Editing a two-helix minibinder against an S1 motif domain-containing protein from Bacteroidota

The target's site mixes chemistries that rarely suit the same side chain. One target helix offers greasy I79 and L82 beside charged K76, E78 and R86, with L126 and L136 close by. Further along, a loop running from L35 to K41 presents L35, L38 and Y39 among polar and charged neighbors, and A18 and L19 form another small patch. A binder must cover the greasy spots without stranding charges there, and still answer the polar groups at their edges.

The starting binder was a 71-residue hairpin of two helices. Helix 1 supplied most of the contacts, with L2, A5, Y6 and I9 over the greasy helix and Y23, F24 and N27 near the loop. Helix 2 added E54, L55, F58 and L62 along one side. Each mutant was built on the best design so far, and its edits were carried forward only if binding was predicted to improve. Every structure and every verdict here was computed, not measured, so whether any of these designs really binds is unknown.

Target sequence: MDLKVGDKVDLIVVRQTALGFTVLIDEEFEGILYLNELYQKIEEGQKLVGYIKKIRDDEKIDVSLQAIGFKHTIVKNEITILNALRNNNGELALHDKSNPDDIKYQLGMSKKAFKSAIGGLYRQKLITITNEGITLGGQQ
Starting binder sequence: SLVEAYKAIFERQKKRLGNMYEYFTENLEKAIEAGASPEEAEKQYEEFLKDFLELAEFITELYEILIEAAQ

Backbone model:
């Protein structure tokens, strides 16, 4: 079995059970999505992106809809970016093509984490993104 | 405005907390009726409570940030 804890996988919801939902992982392996992982409505047949949470000693596979290290990481990073904007007059000269070292130095996060957080802020219409950087606010 | 941005995030996390509680309680009741053992139900509840309280604590932090920004 080539699956490892933390792997990003494709899920298809098969059926509801007493413990949550049985899912098919990457169209190959059976797994369990537990009740405490449910932050949204789940329907049979639904296709989802998930993560391997635990591979049990009996080879049963627990999955989550949240990446390992979930602990509100994306939202915490969004707050970090808003704080940086607050401290720099509503502007940052950082964008999706910025050097990862600059992002790490200024914000203490990886480029991948930065891109996820600015994406979240943008979808919420809380920032504007240009090729010069990001600014607080939008057309909302 | 910065206040509006912090408020938007805070309100979304509050809604998420309420949804989390609602979905968990509804599904746990169904699971018990479908024959989940008391031990399995207790384990699921303990894990839920841990996640729920972590989010609630985070929301408290967001509220403090929002209040500070609104001064």
């Amino acid at each position: 079995m080539d699956l490892k804890v933390g792997d990003k996988v494709d899920l298809i919801v098969v059926r509801q059970t007493a413990l949550g939902f049985t899912v098919l992982i990457d169209e190959e392996f059976e797994g369990i999505l537990y009740l405490n992982e449910l932050y949204q409505k789940i329907e049979e047949g639904q296709k989802l992106v998930g993560y391997i949470k635990k591979i049990r000693d009996d080879e049963k596979i627990d999955v989550s809809l949240q990446a390992i290290g979930f602990k509100h990481t994306i939202v915490k990073n969004e707050i970090t970016i808003l704080n940086a904007l607050r401290n720099n007059n509503g502007e940052l000269a950082l964008h999706d093509k910025s050097n990862p070292d600059d992002i790490k130095y200024q914000l203490g996060m990886s480029k991948k984490a930065f891109k996820s957080a600015i994406g979240g802020l943008y979808r919420q219409k809380l920032i504007t993104i240009t090729n010069e950087g990001i600014t607080l606010g939008g057309q909302q | 405005s910065l206040v509006e941005a912090y408020k938007a995030i805070f309100e979304r996390q509050k809604k998420r907390l309420g949804n989390m509680y609602e979905y968990f309680t509804e599904n746990l009741e169904k699971a018990i009726e479908a024959g989940a053992s008391p031990e399995e139900a207790e384990k699921q509840y303990e894990e839920f409570l841990k996640d729920f309280l972590e989010l609630a604590e985070f929301i408290t932090e967001l509220y403090e940030i929002l209040i500070e920004a609104a001064q």

The first mutant, Q13I/R16Y/Y23W, changed three helix 1 residues. Q13 had packed against target V75, R16 against Y39, and Y23 against Q40 and K41. Model output for Q13I/R16Y/Y23W: impaired binding to the target. The starting design therefore remained the best so far. The modelled mutant did not settle reliably on the target, so its contacts cannot show which edit did the harm.

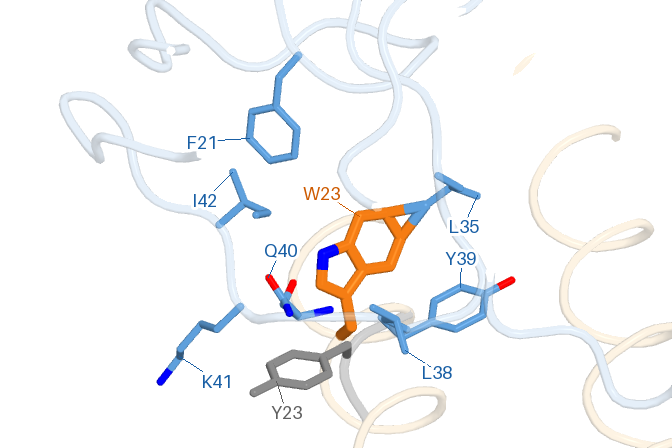
Close-up of Y23W, with the old side chain gray, the new one orange and target residues including Y39, Q40 and K41 blue. Only one of the repeated predictions is pictured each time, with dashes for its possible hydrogen bonds; the text follows the consensus of the predictions, so the two can differ.

The next mutant was A31L/F48M/F58Y. On helix 1, A31 had packed against target A18. On helix 2, F48 had only grazed N36, while F58 had covered H72, V75 and K76. Prediction: A31L/F48M/F58Y in the binder weakened binding to the target, and none of it was kept. No trustworthy placement emerged, and the three effects cannot be separated.

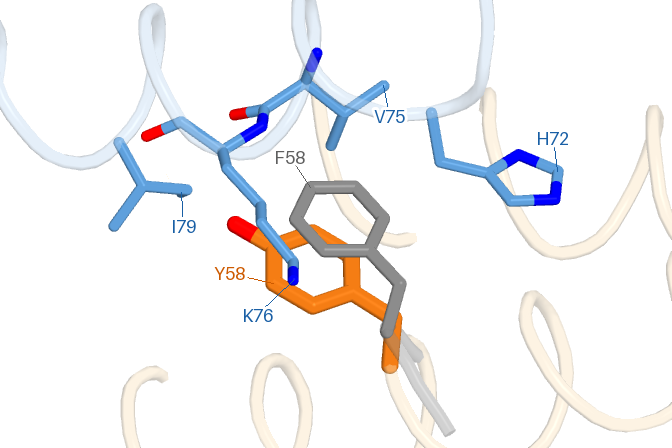
Close-up of F58Y beside target residues H72, V75 and K76.

L2I was a single edit at the start of helix 1, where L2 had packed against target L82, R86 and L136. For the L2I variant, the interface with the target was predicted to bind far better, and it became the best design so far. I2 kept the same three contacts. Elsewhere, Y6 now also packed against R86 and E68 formed a salt bridge with it, while R16 lost Y39, N27 lost its hydrogen bond to Q16, and E54 lost its salt bridge with K71. Isoleucine is as greasy as leucine but branches closer to the backbone, which may have suited this spot better.

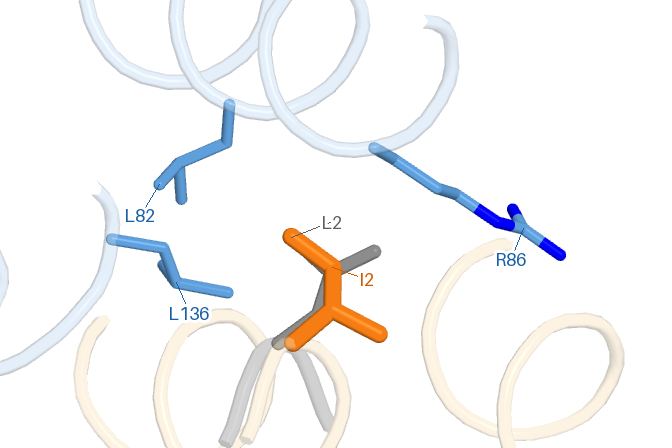
Close-up of L2I against target residues L82, R86 and L136.

On that design came I9R/E47K/L55N. I9 had packed against target I79 and L126, E47 had packed against and hydrogen-bonded to N36, and L55 had packed against H72. When introduced into this binder, I9R/E47K/L55N was predicted to impair binding severely, so the L2I design stood. The model gave no dependable arrangement to inspect. A likely contributor was the charge that I9R put among greasy target residues, though the edits were not tested apart.

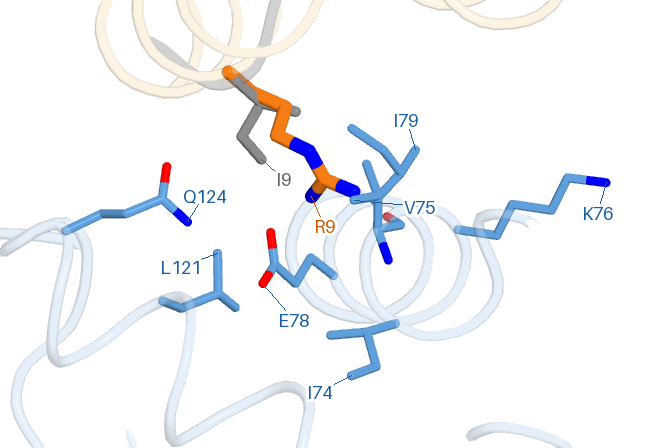
Close-up of I9R, laid onto the earlier design's pose, near target residues I79, L121 and Q124.

R12K/Q13A/Y23V returned to helix 1. R12 had packed against target Q124, Q13 against V75, and Y23 against Y39 and Q40. It seems from the modelling that R12K/Q13A/Y23V, when placed in the best design so far, was highly unfavorable to binding, and it was dropped. Its contacts could not be read with confidence. Q13A and Y23V both removed size, and Y23V also removed an aromatic ring, which may have left the target less well covered.

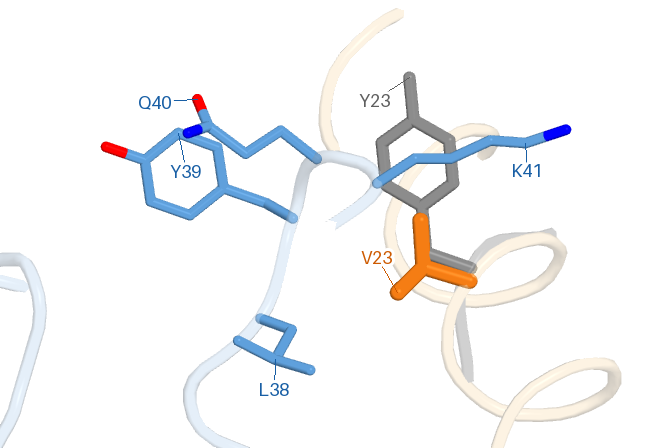
Close-up of Y23V near target residues Y39, Q40 and K41.

S1I/L62S/I65K touched both ends of the chain. S1 had brushed target L136, L62 had packed against I79, and I65 had made slight contact with I79. Versus the best design so far, the S1I/L62S/I65K mutant was probably much the weaker binder, by prediction, and was not kept. The complex was not placed reliably. Swapping two greasy residues near I79 for a polar and a charged one is a plausible cause, but S1I cannot be excluded.

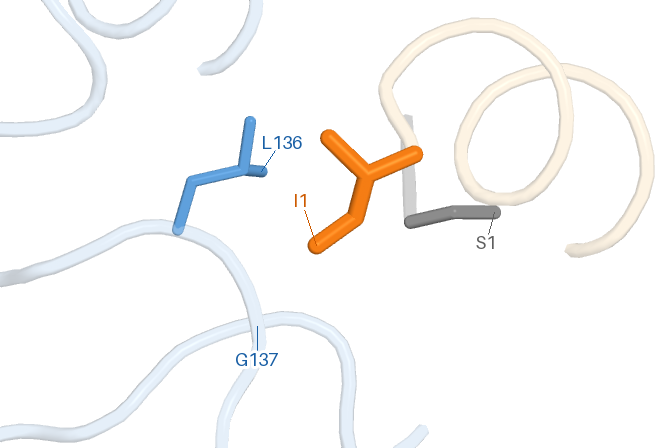
Close-up of S1I near target residues L136 and G137.

I2A/Y6Q/N27Y revisited position 2. I2 had packed against target L82, R86 and L136. Y6 had packed against I79, L82 and R86 and hydrogen-bonded to N83, and N27 had packed against L38. Model output for I2A/Y6Q/N27Y: strongly impaired binding to the target. The L2I design was retained. No firm contacts could be assigned, but I2A and Y6Q together removed much greasy surface, which probably mattered.

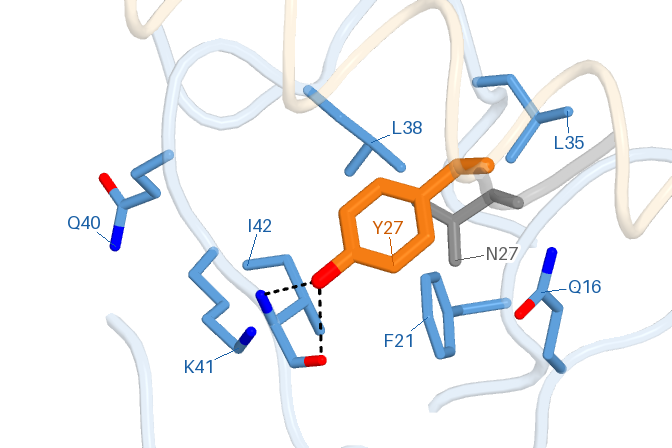
Close-up of N27Y near target residues Q16, L35 and L38.

F24W/E54R paired an edit on each helix. F24 had packed against target L35 and N36, while E54 had lightly touched K71 and H72. Prediction: F24W/E54R in the binder weakened binding to the target, and the mutant was set aside. W24 only skimmed L35, R54 only skimmed H72, and E68 lost its salt bridge with R86. Tryptophan's larger ring system may have fitted poorly at position 24, though E54R muddies the comparison.

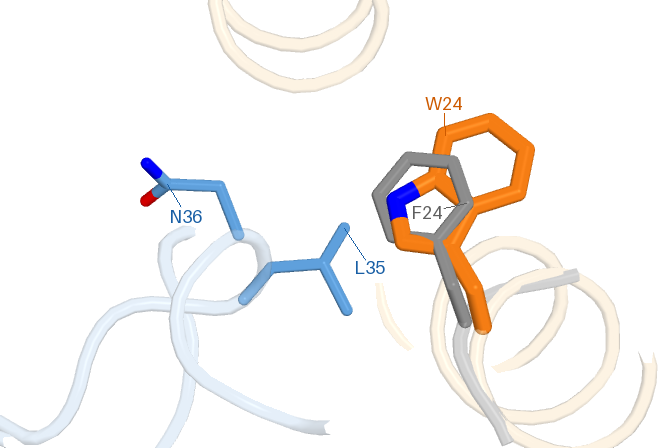
Close-up of F24W beside target residues L35 and N36.

Y6N was tested alone. Y6 had packed against target I79, L82 and R86 and hydrogen-bonded to N83. For the Y6N variant, the interface with the target was predicted to bind far worse, so Y6 stayed. The mutant had no settled modelled position. Asparagine is polar, smaller and has no ring, so it probably could not replace tyrosine's greasy coverage.

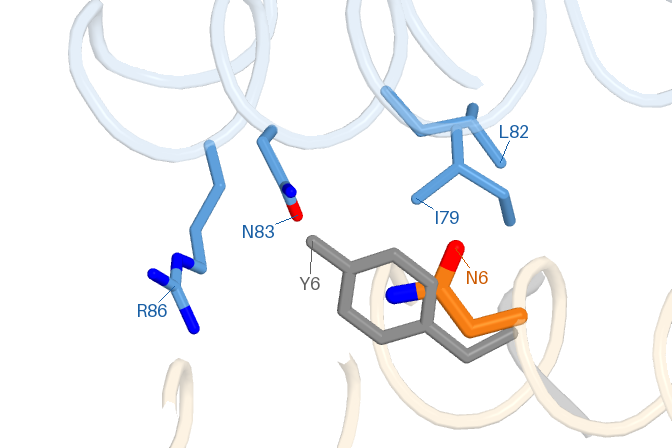
Close-up of Y6N near target residues I79, L82, N83 and R86.

E40K reversed a charge on helix 2, where E40 had packed against target L19. When introduced into this binder, E40K was predicted to have about no effect on binding to the target, and it was not carried forward. K40 still packed against L19. R16 regained Y39, N27 regained its hydrogen bond to Q16, and Q44 packed against L19. Both side chains have a greasy stem that can lie against leucine, which may be why the charge mattered little.

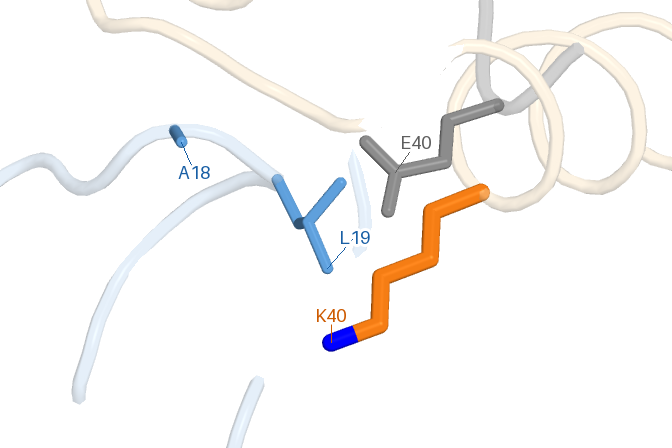
Close-up of E40K beside target residues A18 and L19.

A8M/I9M/D51W combined two helix 1 edits with one on helix 2. A8 had packed against target L126, I9 against I79 and L126, and D51 had formed a salt bridge with K71. It seems from the modelling that A8M/I9M/D51W, when placed in the best design so far, was highly unfavorable to binding, and it was rejected. Its pose was too uncertain to interpret. Added bulk at A8 and the lost negative charge at D51 are both possible causes.

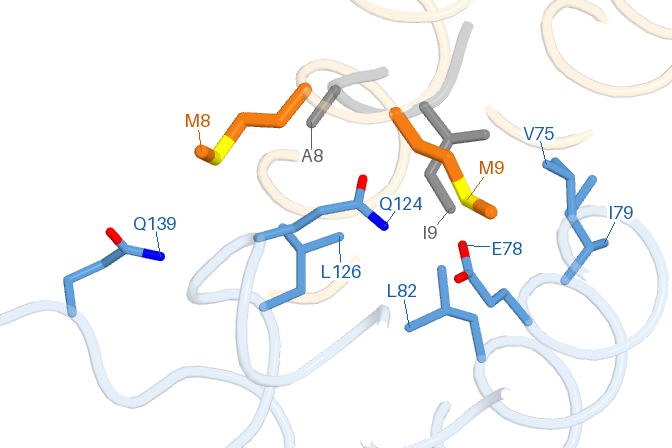
Close-up of I9M and A8M near target residues I79, L82, Q124 and L126.

A5P/K30E/A69P followed. A5 had packed against target L82 and L126, K30 against Q16, and A69 had lightly touched R86. Versus the best design so far, the A5P/K30E/A69P mutant was probably much the weaker binder, by prediction, and was discarded. The model could not seat it convincingly. Proline tends to break helices, and two were introduced into helical positions, so a damaged scaffold is the likeliest reason.

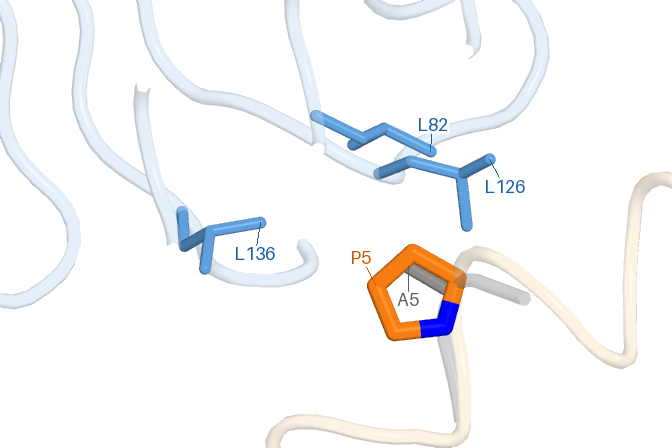
Close-up of A5P near target residues L82, L126 and L136.

K30R/A69G offered gentler edits at two of those positions, where K30 had packed against target Q16 and A69 had lightly touched R86. Model output for K30R/A69G: impaired binding to the target. K30 and A69 were kept. R30 hydrogen-bonded to Q16 and G69 still grazed R86, but Y6 no longer packed against R86, and the salt bridges from D51 to K71 and E68 to R86 were gone. Glycine makes helices more flexible, which may have contributed.

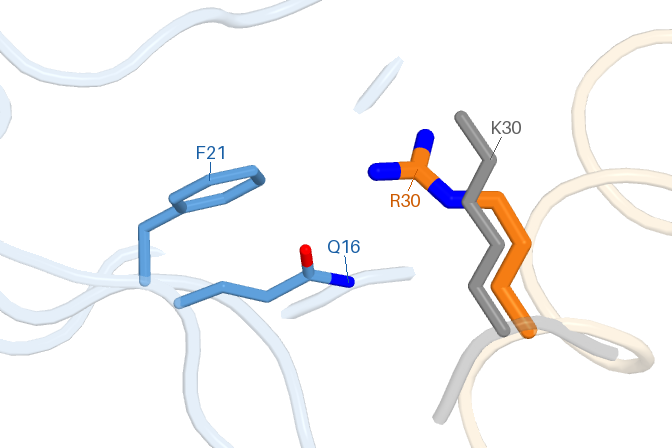
Close-up of K30R near target residues Q16 and F21.

L55Q/E68D changed two helix 2 residues. L55 had packed against target H72, and E68 had formed a salt bridge with R86. Prediction: L55Q/E68D in the binder strengthened binding to the target, and both edits were carried forward. Q55 hydrogen-bonded to H72, D68 kept the salt bridge with R86, and E54 regained its salt bridge with K71. A polar side chain may suit polar H72 better than leucine did, but the gain cannot be divided between the edits.

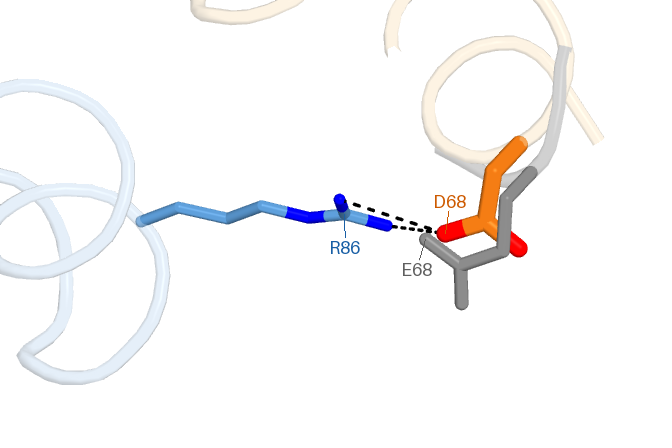
Close-up of E68D beside target residue R86.

F58N was a single edit on this new best design. F58 had packed against target H72, V75 and K76. For the F58N variant, the interface with the target was predicted to bind worse, and F58 was kept. N58 hydrogen-bonded to H72. R12 gained a salt bridge with E78, but A5 lost L126, and both Y6 and I9 lost I79. The hydrogen bond probably did not repay the loss of a large aromatic surface.

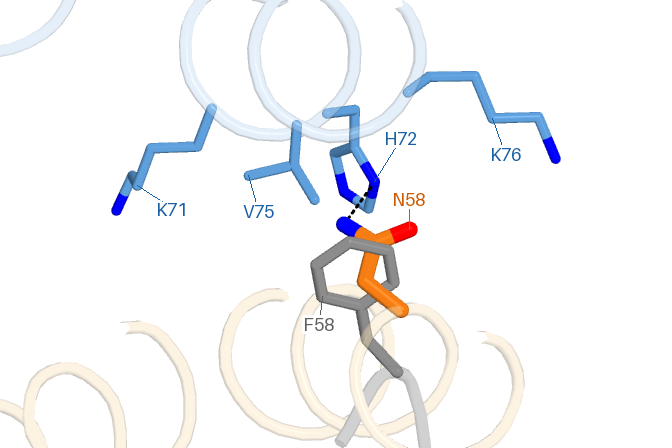
Close-up of F58N near target residues H72, V75 and K76.

R16I/Q55N came next. R16 had only brushed target Y39 and Q66, while Q55 had hydrogen-bonded to H72. When introduced into this binder, R16I/Q55N was predicted to have about no effect on binding to the target, so neither edit was kept. I16 made no lasting contact, and N55 preserved the hydrogen bond to H72. R12 gained a salt bridge with E78, and L62 packed against V75. With little lost at either position, a flat result is reasonable.

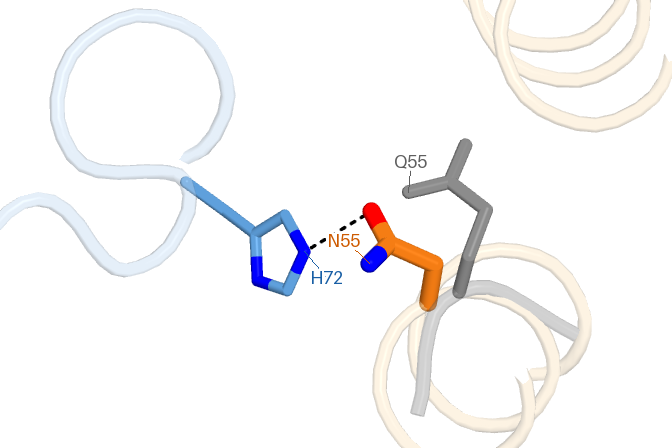
Close-up of Q55N beside target residue H72.

Y45L altered a helix 2 residue with no lasting target contact. It seems from the modelling that Y45L, when placed in the best design so far, was more or less inconsequential for binding, and Y45 remained. L45 did not reach the target either. Elsewhere, R12 paired with E78, N27 hydrogen-bonded to Q16, and Q44 hydrogen-bonded to the backbone of A18, while I9 lost L126. A position facing away from the target would be expected to have little direct influence.

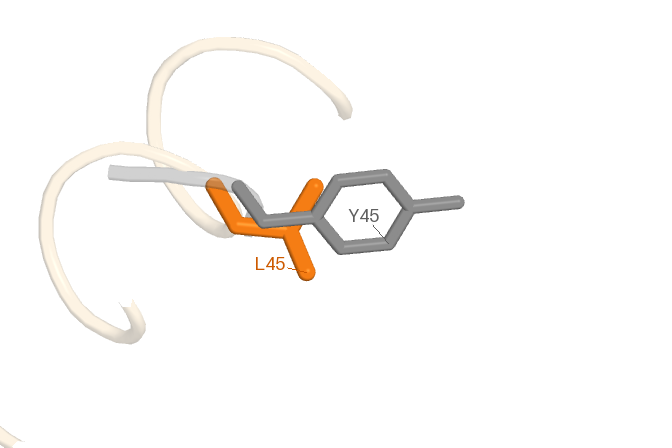
Close-up of Y45L, with no target residue close enough to be drawn.

A34L/D51N/I67V changed one residue near the end of helix 1 and two on helix 2. A34 had lightly touched target A18, D51 had formed a salt bridge with K71, and I67 had made no lasting contact. Versus the best design so far, the A34L/D51N/I67V mutant was probably the stronger binder, by prediction, and all three edits were kept. L34 packed against Q16 and T17, and N51 hydrogen-bonded to the backbone of N36. Q44 did the same with A18, R12 paired with E78, and F48 packed against N36, while Q55 lost H72. Leucine's greater reach at position 34 may have helped, but no edit was isolated.

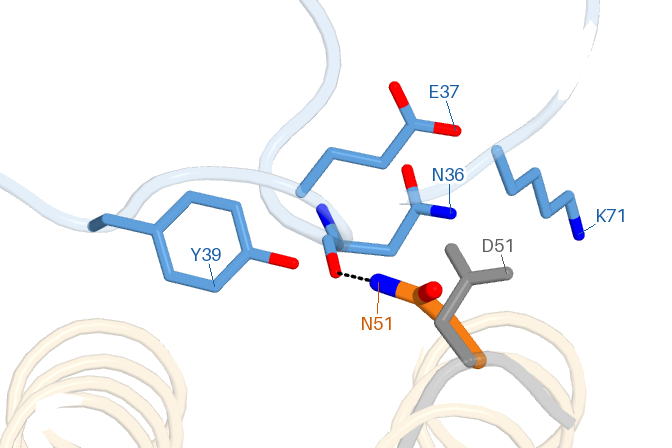
Close-up of D51N near target residues N36, E37, Y39 and K71.

This last mutant was the overall best, and it was predicted to bind far better than the starting design. It carried L2I, A34L, D51N, L55Q, I67V and E68D.

Final binder sequence: SIVEAYKAIFERQKKRLGNMYEYFTENLEKAIELGASPEEAEKQYEEFLKNFLEQAEFITELYEILVDAAQ

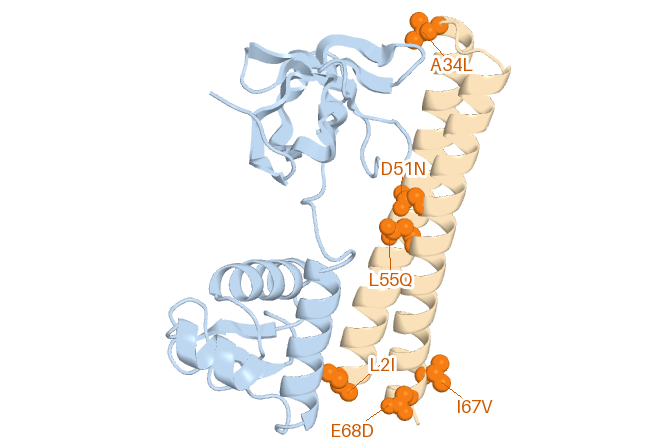
The whole final complex, with the target pale blue, the binder pale orange and the side chains that differ from the start shown as orange spheres.

For this target, the predictions favor a greasy, well-filled first helix. Position 2 wants isoleucine over leucine, the clearest single gain, against L82, R86 and L136. Position 6 wants tyrosine, since asparagine alone was heavily penalized. I9 is best left alone, because arginine and methionine appeared there only in failed combinations. Aromatic residues are favored at 23 and 24 near the L35 to K41 loop, although tryptophan did not help in the mixed mutants tried. Leucine at 34 looks useful over Q16 and T17, with the doubt that it arrived in company.

On helix 2, F58 should stay aromatic and greasy: asparagine lost ground by itself, and tyrosine did so in a group. An acid at 68 can answer R86, and a polar residue at 55 is acceptable near H72 and Y39. Asparagine at 51 can reach the backbone of N36, but its separate worth is unproven. Positions 40 and 45 tolerated the edits tried, so they offer little leverage.

What to avoid, on these predictions, is polar or charged replacement of the greasy residues facing I79 and L82, and proline within the helices. A new hydrogen bond should not be assumed to pay for lost greasy contact.